# A minibinder against a Bacteroides DUF2141 domain-containing protein

The binder covered a surface made mostly of loops, with exposed leucine, proline and phenylalanine side chains beside a hydrophobic patch of strands. That surface belonged to a DUF2141 domain-containing protein from unclassified Bacteroides. Every structure and binding outcome here came from computation, not experiment.

Target sequence: MSGQSATLTIEITKIRFEKGWIRLGLYNHPDQFPVNPSRTYDFRKTSLKDGMMEIILDDILPGTYAISLLDDVNGNDQMDYKLVKIPGEGFGFSNNIKPGLKHPPYDQCSFLIPEGQYRIRIEMQYFGKKT

Starting binder: LVELLKVKNDNVVFYEPPESELDELLKSEKVDAGFSIDKNNNEIYMAIFKKDGKYYGVFTYYKDGKPFVVAFVSDDEDIVEDALLEAGIKVLEQ

Predicted starting complex, target first:
């Protein structure tokens, strides 16, 4: 039926770096995950509070999705001490699944977005100790 | 990929792990994991496993959908971590 719509609020936590961008991929099919998203969004980190940021996606068709995140700290070409570790080292997957030798299974990362308002939380993860 | 992943560390030489070793590592304790994407949307995965008192770093690079897997082993987790980070930097710079 026409008229079904969802609004997804994504709370991203544990962001270590205040500079740069968050890249969000939204996936609605397993064979797209995790590099060919149906929608890609880039959000500048301008409103971090205690390593937290909210993203609101409107006009989502209810259904099953997965999310990938990248913390692109060098997106504006500025080097700082924390950026020397590795570019793009921050990452996240919906349901907070960790990768292994390859991407996490889509089924483990997938979640249902119902009609109306829906909220999820994704933790940013970083490779390496004490970055 | 092995040729590209020369590491500045004096004693760091990546090898191509056999599938049987990967299968054993997947049963082992996963100490750390990482994910990134290069400028061409090629996926990069990094993982550190602990097995028999040693740390195994596994670096997976998907180039045009084809996976290339290399590994490095040390008694020192920090050496393995540094090797994987350097490999990631080299792939991202190319």
């Amino acid at each position: 039926m026409s008229g079904q719509s969802a609004t997804l609020t994504i709370e991203i936590t544990k962001i270590r770096f205040e500079k740069g961008w968050i890249r969000l991929g939204l996936y609605n099919h397993p064979d797209q995950f995790p590099v060919n998203p149906s929608r890609t969004y880039d959000f500048r980190k301008t409103s971090l509070k205690d390593g937290m940021m909210e993203i609101i996606l409107d006009d989502i068709l209810p259904g099953t999705y997965a999310i990938s995140l990248l913390d692109d700290v060098n997106g504006n070409d500025q080097m700082d001490y924390k950026l020397v570790k590795i570019p793009g080292e921050g990452f996240g997957f919906s349901n907070n699944i960790k990768p292994g030798l390859k991407h996490p299974p889509y089924d483990q990362c997938s979640f249902l977005i119902p009609e109306g308002q829906y909220r999820i939380r994704i933790e940013m993860q970083y490779f390496g100790k004490k970055t | 990929l092995v040729e590209l992943l020369k590491v500045k560390n004096d004693n760091v030489v990546f090898y191509e792990p056999p599938e049987s070793e990967l299968d054993e590592l997947l049963k082992s304790e996963k100490v750390d994991a990482g994910f990134s994407i290069d400028k061409n949307n090629n996926e990069i995965y990094m993982a550190i496993f602990k097995k028999d008192g040693k740390y195994y770093g596994v670096f997976t690079y998907y180039k045009d959908g084809k996976p290339f897997v290399v590994a490095f082993v040390s008694d020192d987790e920090d050496i393995v971590e540094d090797a994987l980070l350097e490999a990631g930097i080299k792939v991202l710079e190319q």

The 94-residue binder met the target with three strands and two helices. Each design was made from, and compared with, the working design, meaning the best so far. Mutations were carried forward only where stated. Residues belong to the binder unless identified as the target's.

## The helices and the strand face

Mutating leucine 85 to phenylalanine, in helix 2, left predicted binding essentially unchanged. Both side chains lay against target Ile86 and Phe127, so the larger ring found no new partner.

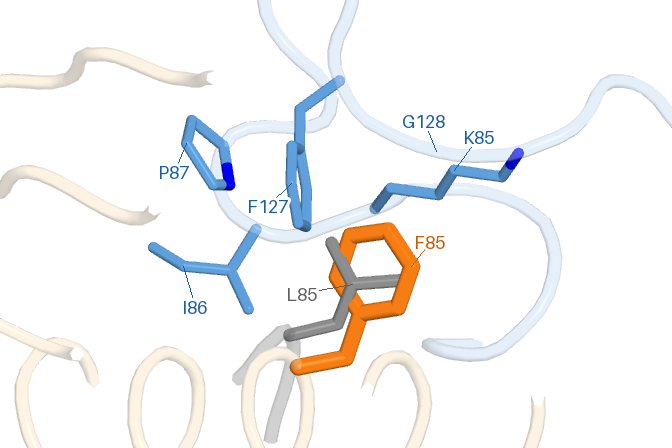
Leucine 85 to phenylalanine near target Ile86 and Phe127, with the old side chain gray, the new one orange and target residues blue. These views use one predicted model apiece and draw its polar contacts as dashes; the text follows the consensus of the predictions, so the two can differ.

Combining leucine 26 to glutamate in helix 1 with glutamate 43 to alanine and tyrosine 45 to methionine in strand 3 was computed to be neutral. Glu26 still met target Leu101, while Ala43 lost target Pro34 and only grazed Val35. Met45 kept target Lys102 and His103 but gave up Pro99, Leu101 and a hydrogen bond to the His103 backbone.

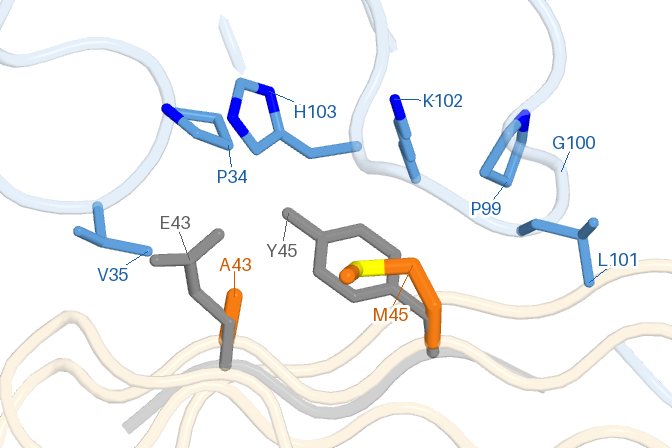
Tyrosine 45 to methionine and glutamate 43 to alanine, with target Pro34, Val35 and Pro99 through His103.

With tyrosine 45 to phenylalanine, predicted affinity fell. The ring retained its neighbors but, lacking a hydroxyl, lost the bond to the target His103 backbone. That bond may have mattered for an aromatic residue here, although methionine had managed without it alongside other mutations.

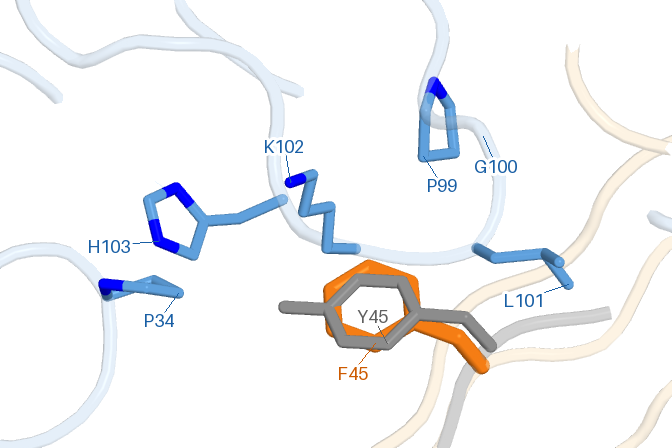
Tyrosine 45 to phenylalanine beside target Pro99 through His103.

Changing leucine 92 to valine, in helix 2, made little difference to predicted binding. Valine settled against target Pro87, which leucine had only brushed, while Glu77 lost its salt bridge to target Lys129.

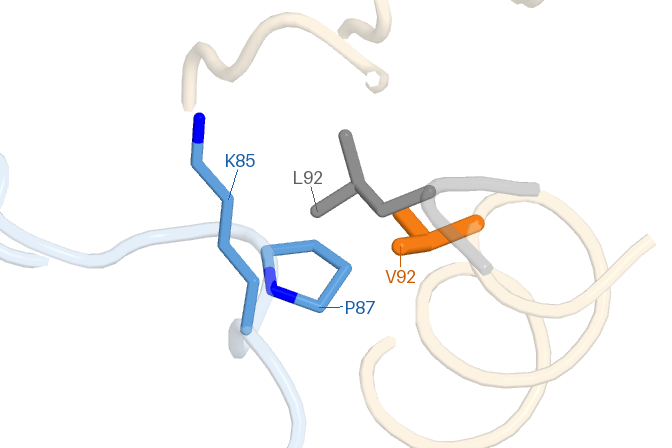
Leucine 92 to valine near target Lys85 and Pro87.

Together, leucine 26 to methionine, glutamate 43 to tyrosine and, in strand 4, threonine 60 to leucine were predicted to diminish binding. Tyr43 left target Pro34 and Val35 to hydrogen-bond with the backbone of target Gly100 and Lys102. Met26 stayed on target Leu101, but Leu60 scarcely reached it and lost threonine's bond to its backbone. The whole binder shifted, and no single mutation could be blamed.

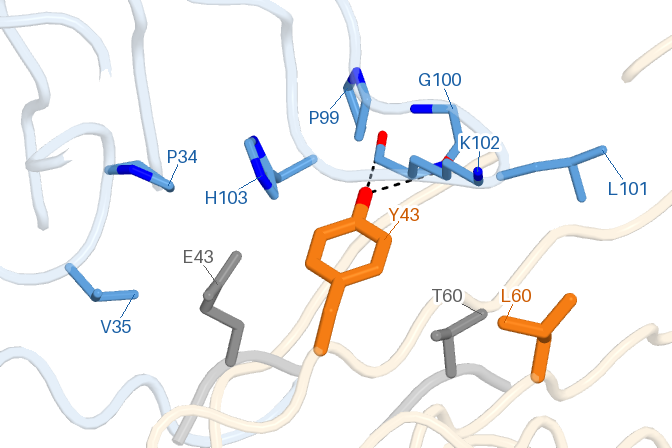
Glutamate 43 to tyrosine and threonine 60 to leucine, with target Pro34, Val35 and Gly100 through His103.

A design carrying lysine 30 to histidine and aspartate 32 to tyrosine in strand 2, plus glutamate 81 to tyrosine in helix 2, was computed to be unfavorable. The original residues had hydrogen-bonded to the target backbone at Pro99, Gly128 and Lys129, respectively. Histidine instead leaned on target Lys98, and both tyrosines on target Phe127 and Gly128. A new bond from position 81 to the target Phe127 backbone apparently did not compensate.

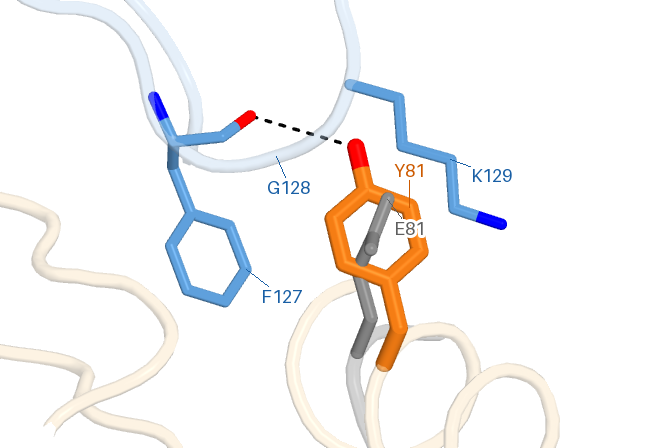
Glutamate 81 to tyrosine beside target Phe127, Gly128 and Lys129.

After isoleucine 37 to valine, in strand 2, predicted affinity held steady. The shorter side chain kept target Leu70 and released target Val35, whose backbone gained a hydrogen bond from Asn41.

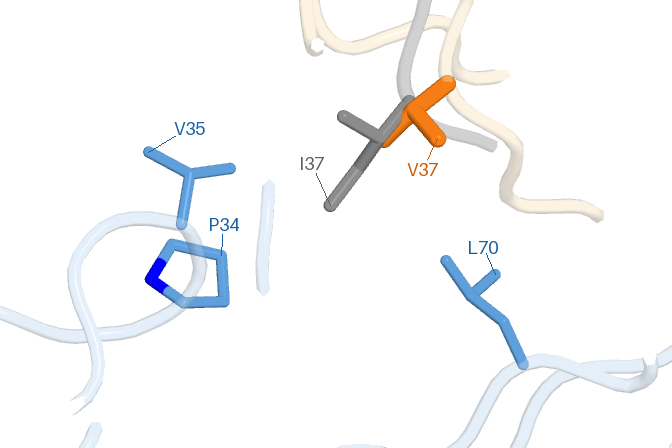
Isoleucine 37 to valine near target Val35 and Leu70.

## Around target Leu101 and Pro87

Mutating valine 58 to alanine, in strand 4, was expected to reduce affinity. Alanine still touched target Leu101, but Leu22 lost contact with that leucine, Thr60 lost its bond to the same residue's backbone, and Tyr62 left target Lys102. Valine's bulk may have helped seat this loop against its other partners.

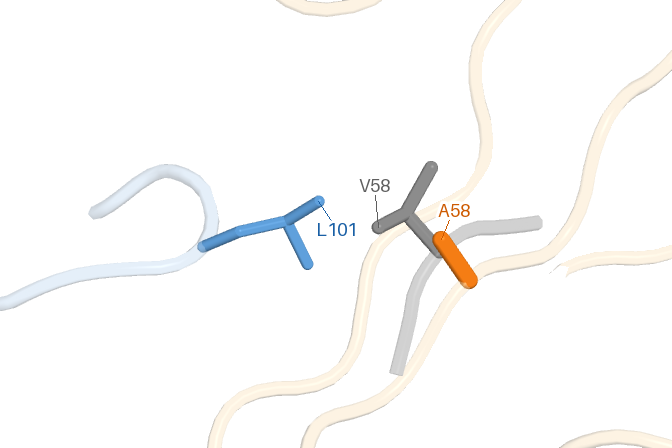
Valine 58 to alanine beside target Leu101.

Leucine 26 to glutamate, on its own, was predicted to boost binding, and this became the working design. Either side chain contacted target Leu101, and Leu85 lost target Ile86, so the contacts did not explain the gain. The earlier neutral combination suggested that the mutations at 43 and 45 had together offset this benefit.

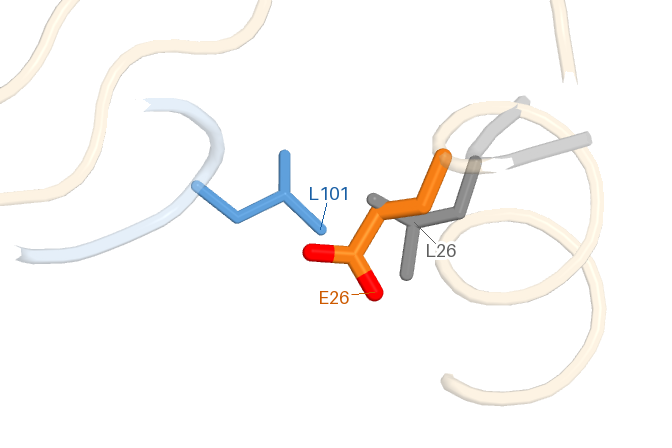
Leucine 26 to glutamate beside target Leu101.

With glycine 88 to lysine, in helix 2, predicted affinity rose, and the mutation was kept. Glycine had skimmed target Pro87, whereas lysine had no consistent partner in this model. Leu85 also lost target Pro87, and Leu92 lost target Ile86. Lysine favors helices more than glycine does, so a steadier helix was a possible explanation that the contacts could not confirm.

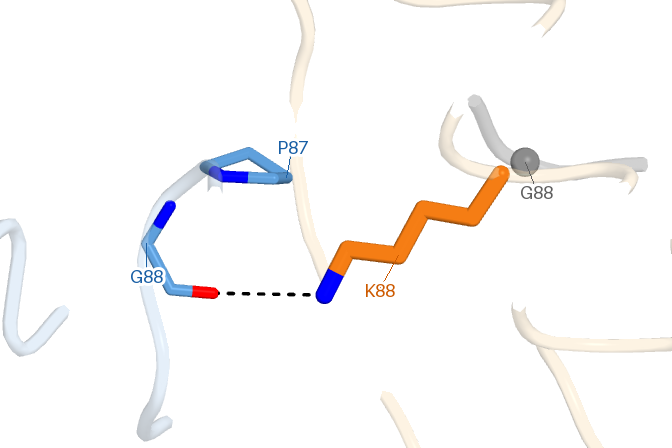
Glycine 88 to lysine near target Pro87 and Gly88.

## Along the target loop from Lys98 to His103

Introducing lysine 30 to arginine, alanine 33 to glutamate and tyrosine 45 to histidine sharply reduced predicted binding. The binder could not be placed reliably, leaving no new contacts to interpret. All three original residues, on strands 2 and 3, had met target Pro99, where added bulk or charge may have fitted poorly.

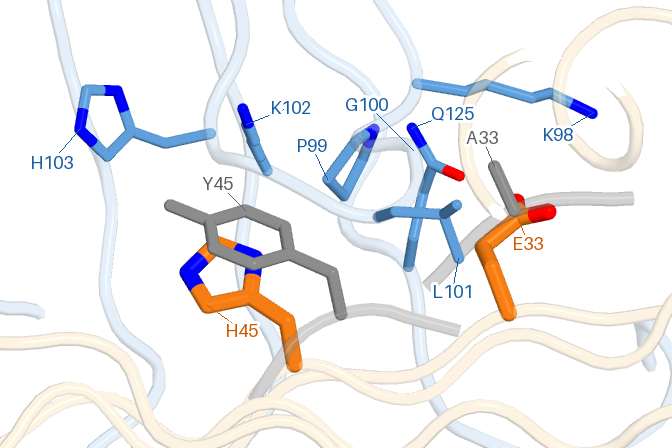
Tyrosine 45 to histidine and alanine 33 to glutamate, with target Lys98 through His103.

The combination of glutamate 26 to methionine, isoleucine 48 to methionine in strand 3 and glutamate 77 to aspartate in helix 2 was computed to be unfavorable. Met26 retained target Leu101, and Asp77 kept the salt bridge to target Lys129 but no longer lay against it. Met48 lost target Phe127. These losses, or removing the previously helpful glutamate, could have contributed.

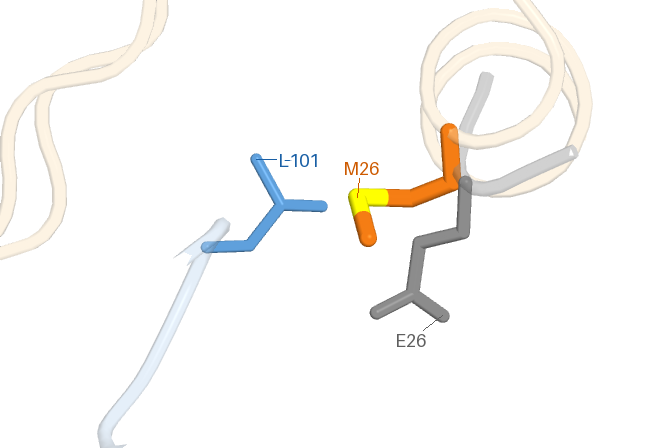
Glutamate 26 to methionine beside target Leu101.

Alanine 47 to serine, in strand 3, was expected to reduce affinity. A nonpolar contact with target Gly100 became a hydrogen bond to its backbone. In these surroundings, the bond may not have repaid the cost of stripping water from the hydroxyl.

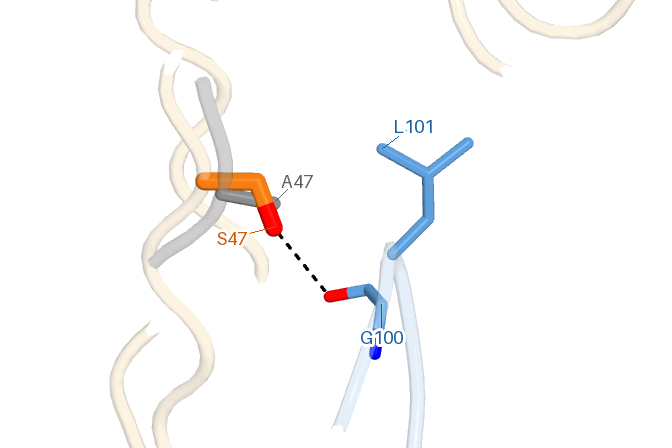
Alanine 47 to serine near target Gly100 and Leu101.

When lysine 30 to asparagine, phenylalanine 35 to methionine and leucine 92 to lysine were combined, predicted affinity fell. Asn30 kept the bond to target Pro99 and added one to target Lys98, while Lys92 gained target Tyr81 and a salt bridge to target Glu89. Met35, in strand 2, retained target Phe91 and Phe93 but lost Leu70. Removing the ring plausibly outweighed the polar gains, though this design did not isolate it.

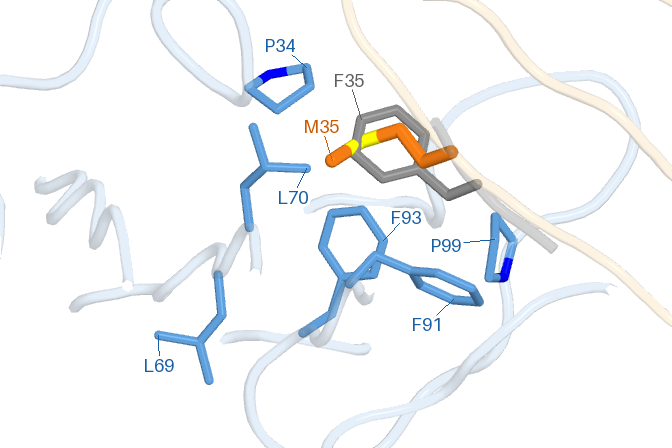
Phenylalanine 35 to methionine among target Leu70, Phe91 and Phe93.

Together, tyrosine 45 to methionine, alanine 47 to serine and threonine 60 to isoleucine were expected to enhance affinity, and all entered the working design. Met45 rested on target Lys102 and His103, Ser47 lightly touched target Gly100 and Leu101, and Ile60 made nonpolar contact with that leucine. Positions 45 and 60 lost their bonds to the target backbone, but Glu43 gained a hydrogen bond to target His103 and Ala33 reached target Gly100. Since serine alone had been unfavorable, the benefit may have reflected repacking along the loop, with no mutation separately creditable.

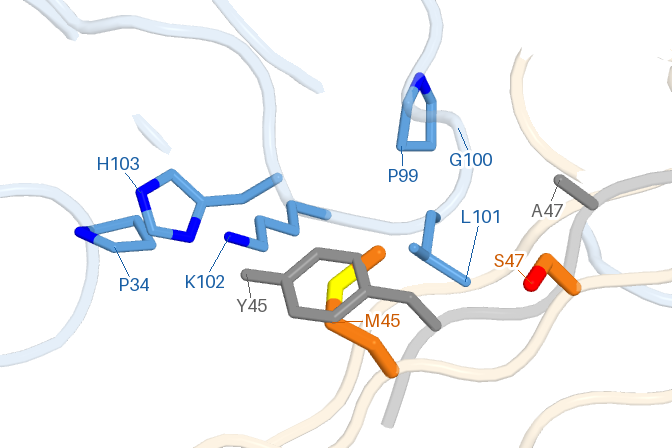
Tyrosine 45 to methionine and alanine 47 to serine beside target Pro99 through His103.

## The target's aromatic residues and their surroundings

Glycine 34 to alanine and isoleucine 37 to valine in strand 2, with glutamate 93 to arginine in helix 2, left predicted binding about the same. Alanine's methyl made firmer contact with target Phe91 and Phe127, perhaps offset by valine's looser hold on target Leu70. Arginine lost glutamate's marginal contact with target Tyr81 and Lys82.

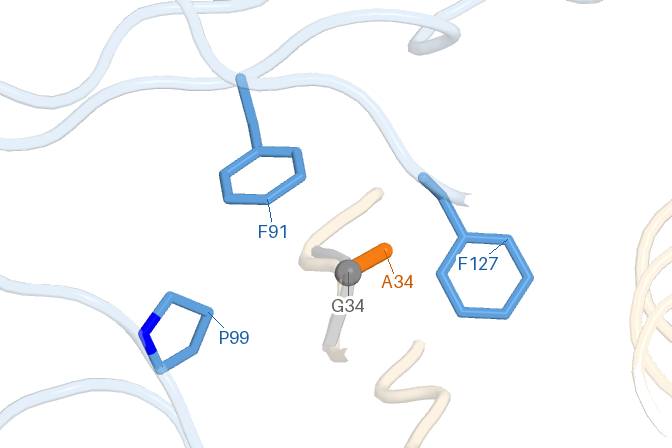
Glycine 34 to alanine near target Phe91 and Phe127.

With phenylalanine 35 to lysine, predicted affinity fell steeply. The ring had contacted target Pro34, Phe91 and Phe93, of which lysine kept only Phe91, and the binder shifted. This hydrophobic patch probably accommodated a charge poorly.

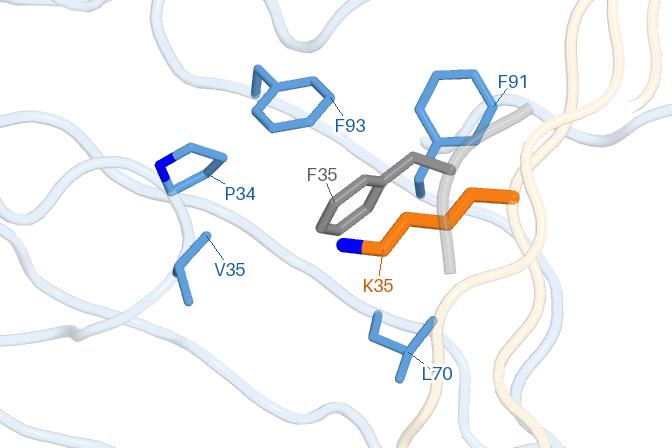
Phenylalanine 35 to lysine among target Pro34, Phe91 and Phe93.

Changing isoleucine 89 to methionine, in helix 2, was computed to be neutral. Isoleucine had only grazed target Tyr81 and methionine found no lasting partner, suggesting a peripheral position.

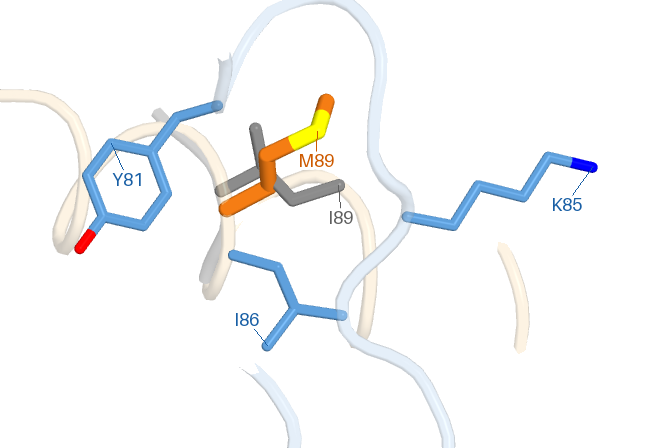
Isoleucine 89 to methionine near target Tyr81, Lys85 and Ile86.

A design with aspartate 32 to tryptophan, isoleucine 37 to tyrosine and isoleucine 48 to methionine was predicted to diminish binding greatly. No dependable arrangement of the complex emerged. Asp32 and Ile48 had contacted target Phe127, and Ile37 target Leu70, so crowding by the larger rings was a possible but unconfirmed cause.

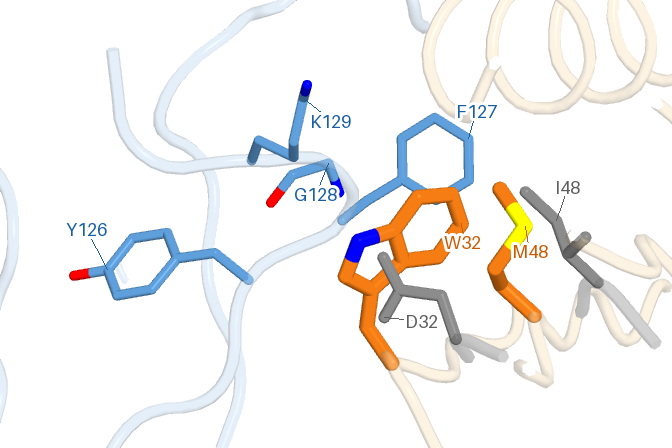
Aspartate 32 to tryptophan and isoleucine 48 to methionine, with target Tyr126 through Lys129.

## The whole interface

The best design carried leucine 26 to glutamate, glycine 88 to lysine, tyrosine 45 to methionine, alanine 47 to serine and threonine 60 to isoleucine. Its predicted binding was greatly improved over the start, and its interface was modelled confidently.

Final binder: LVELLKVKNDNVVFYEPPESELDELEKSEKVDAGFSIDKNNNEIMMSIFKKDGKYYGVFIYYKDGKPFVVAFVSDDEDIVEDALLEAKIKVLEQ

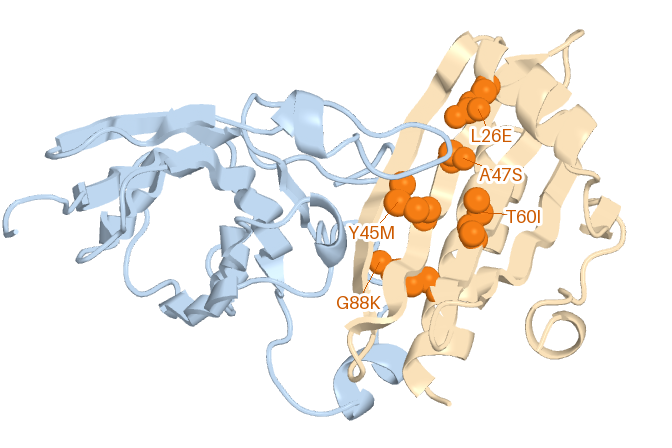
The final complex, with the target pale blue, the binder pale orange and side chains that differ from the start as orange spheres.

The predictions favored a largely nonpolar cradle for target Leu101, built from Leu22, Phe49, Val58 and Ile60, with glutamate preferred to leucine at 26. Met45, Ser47 and Ile60 were favored as a set, accompanied by a hydrogen bond from Glu43 to target His103. Lysine was preferred to glycine at 88 and, in the final model, formed a salt bridge with target Glu89.

The favored interface also placed the Phe35 ring against target Phe91 and Phe93, and hydrophobic Met46, Ile48, Leu84 and Leu85 around target Phe127. Lys30, Asp32 and Glu81 hydrogen-bonded to the target backbone, while acidic residues at 77 and 78 paired with target Lys129.

Among single mutations, the predictions disfavored lysine at 35 most strongly, and also alanine at 58, phenylalanine at 45 and unaccompanied serine at 47. Large aromatics at 32 or 37 and glutamate at 33 looked risky too, although they were tested only in combinations.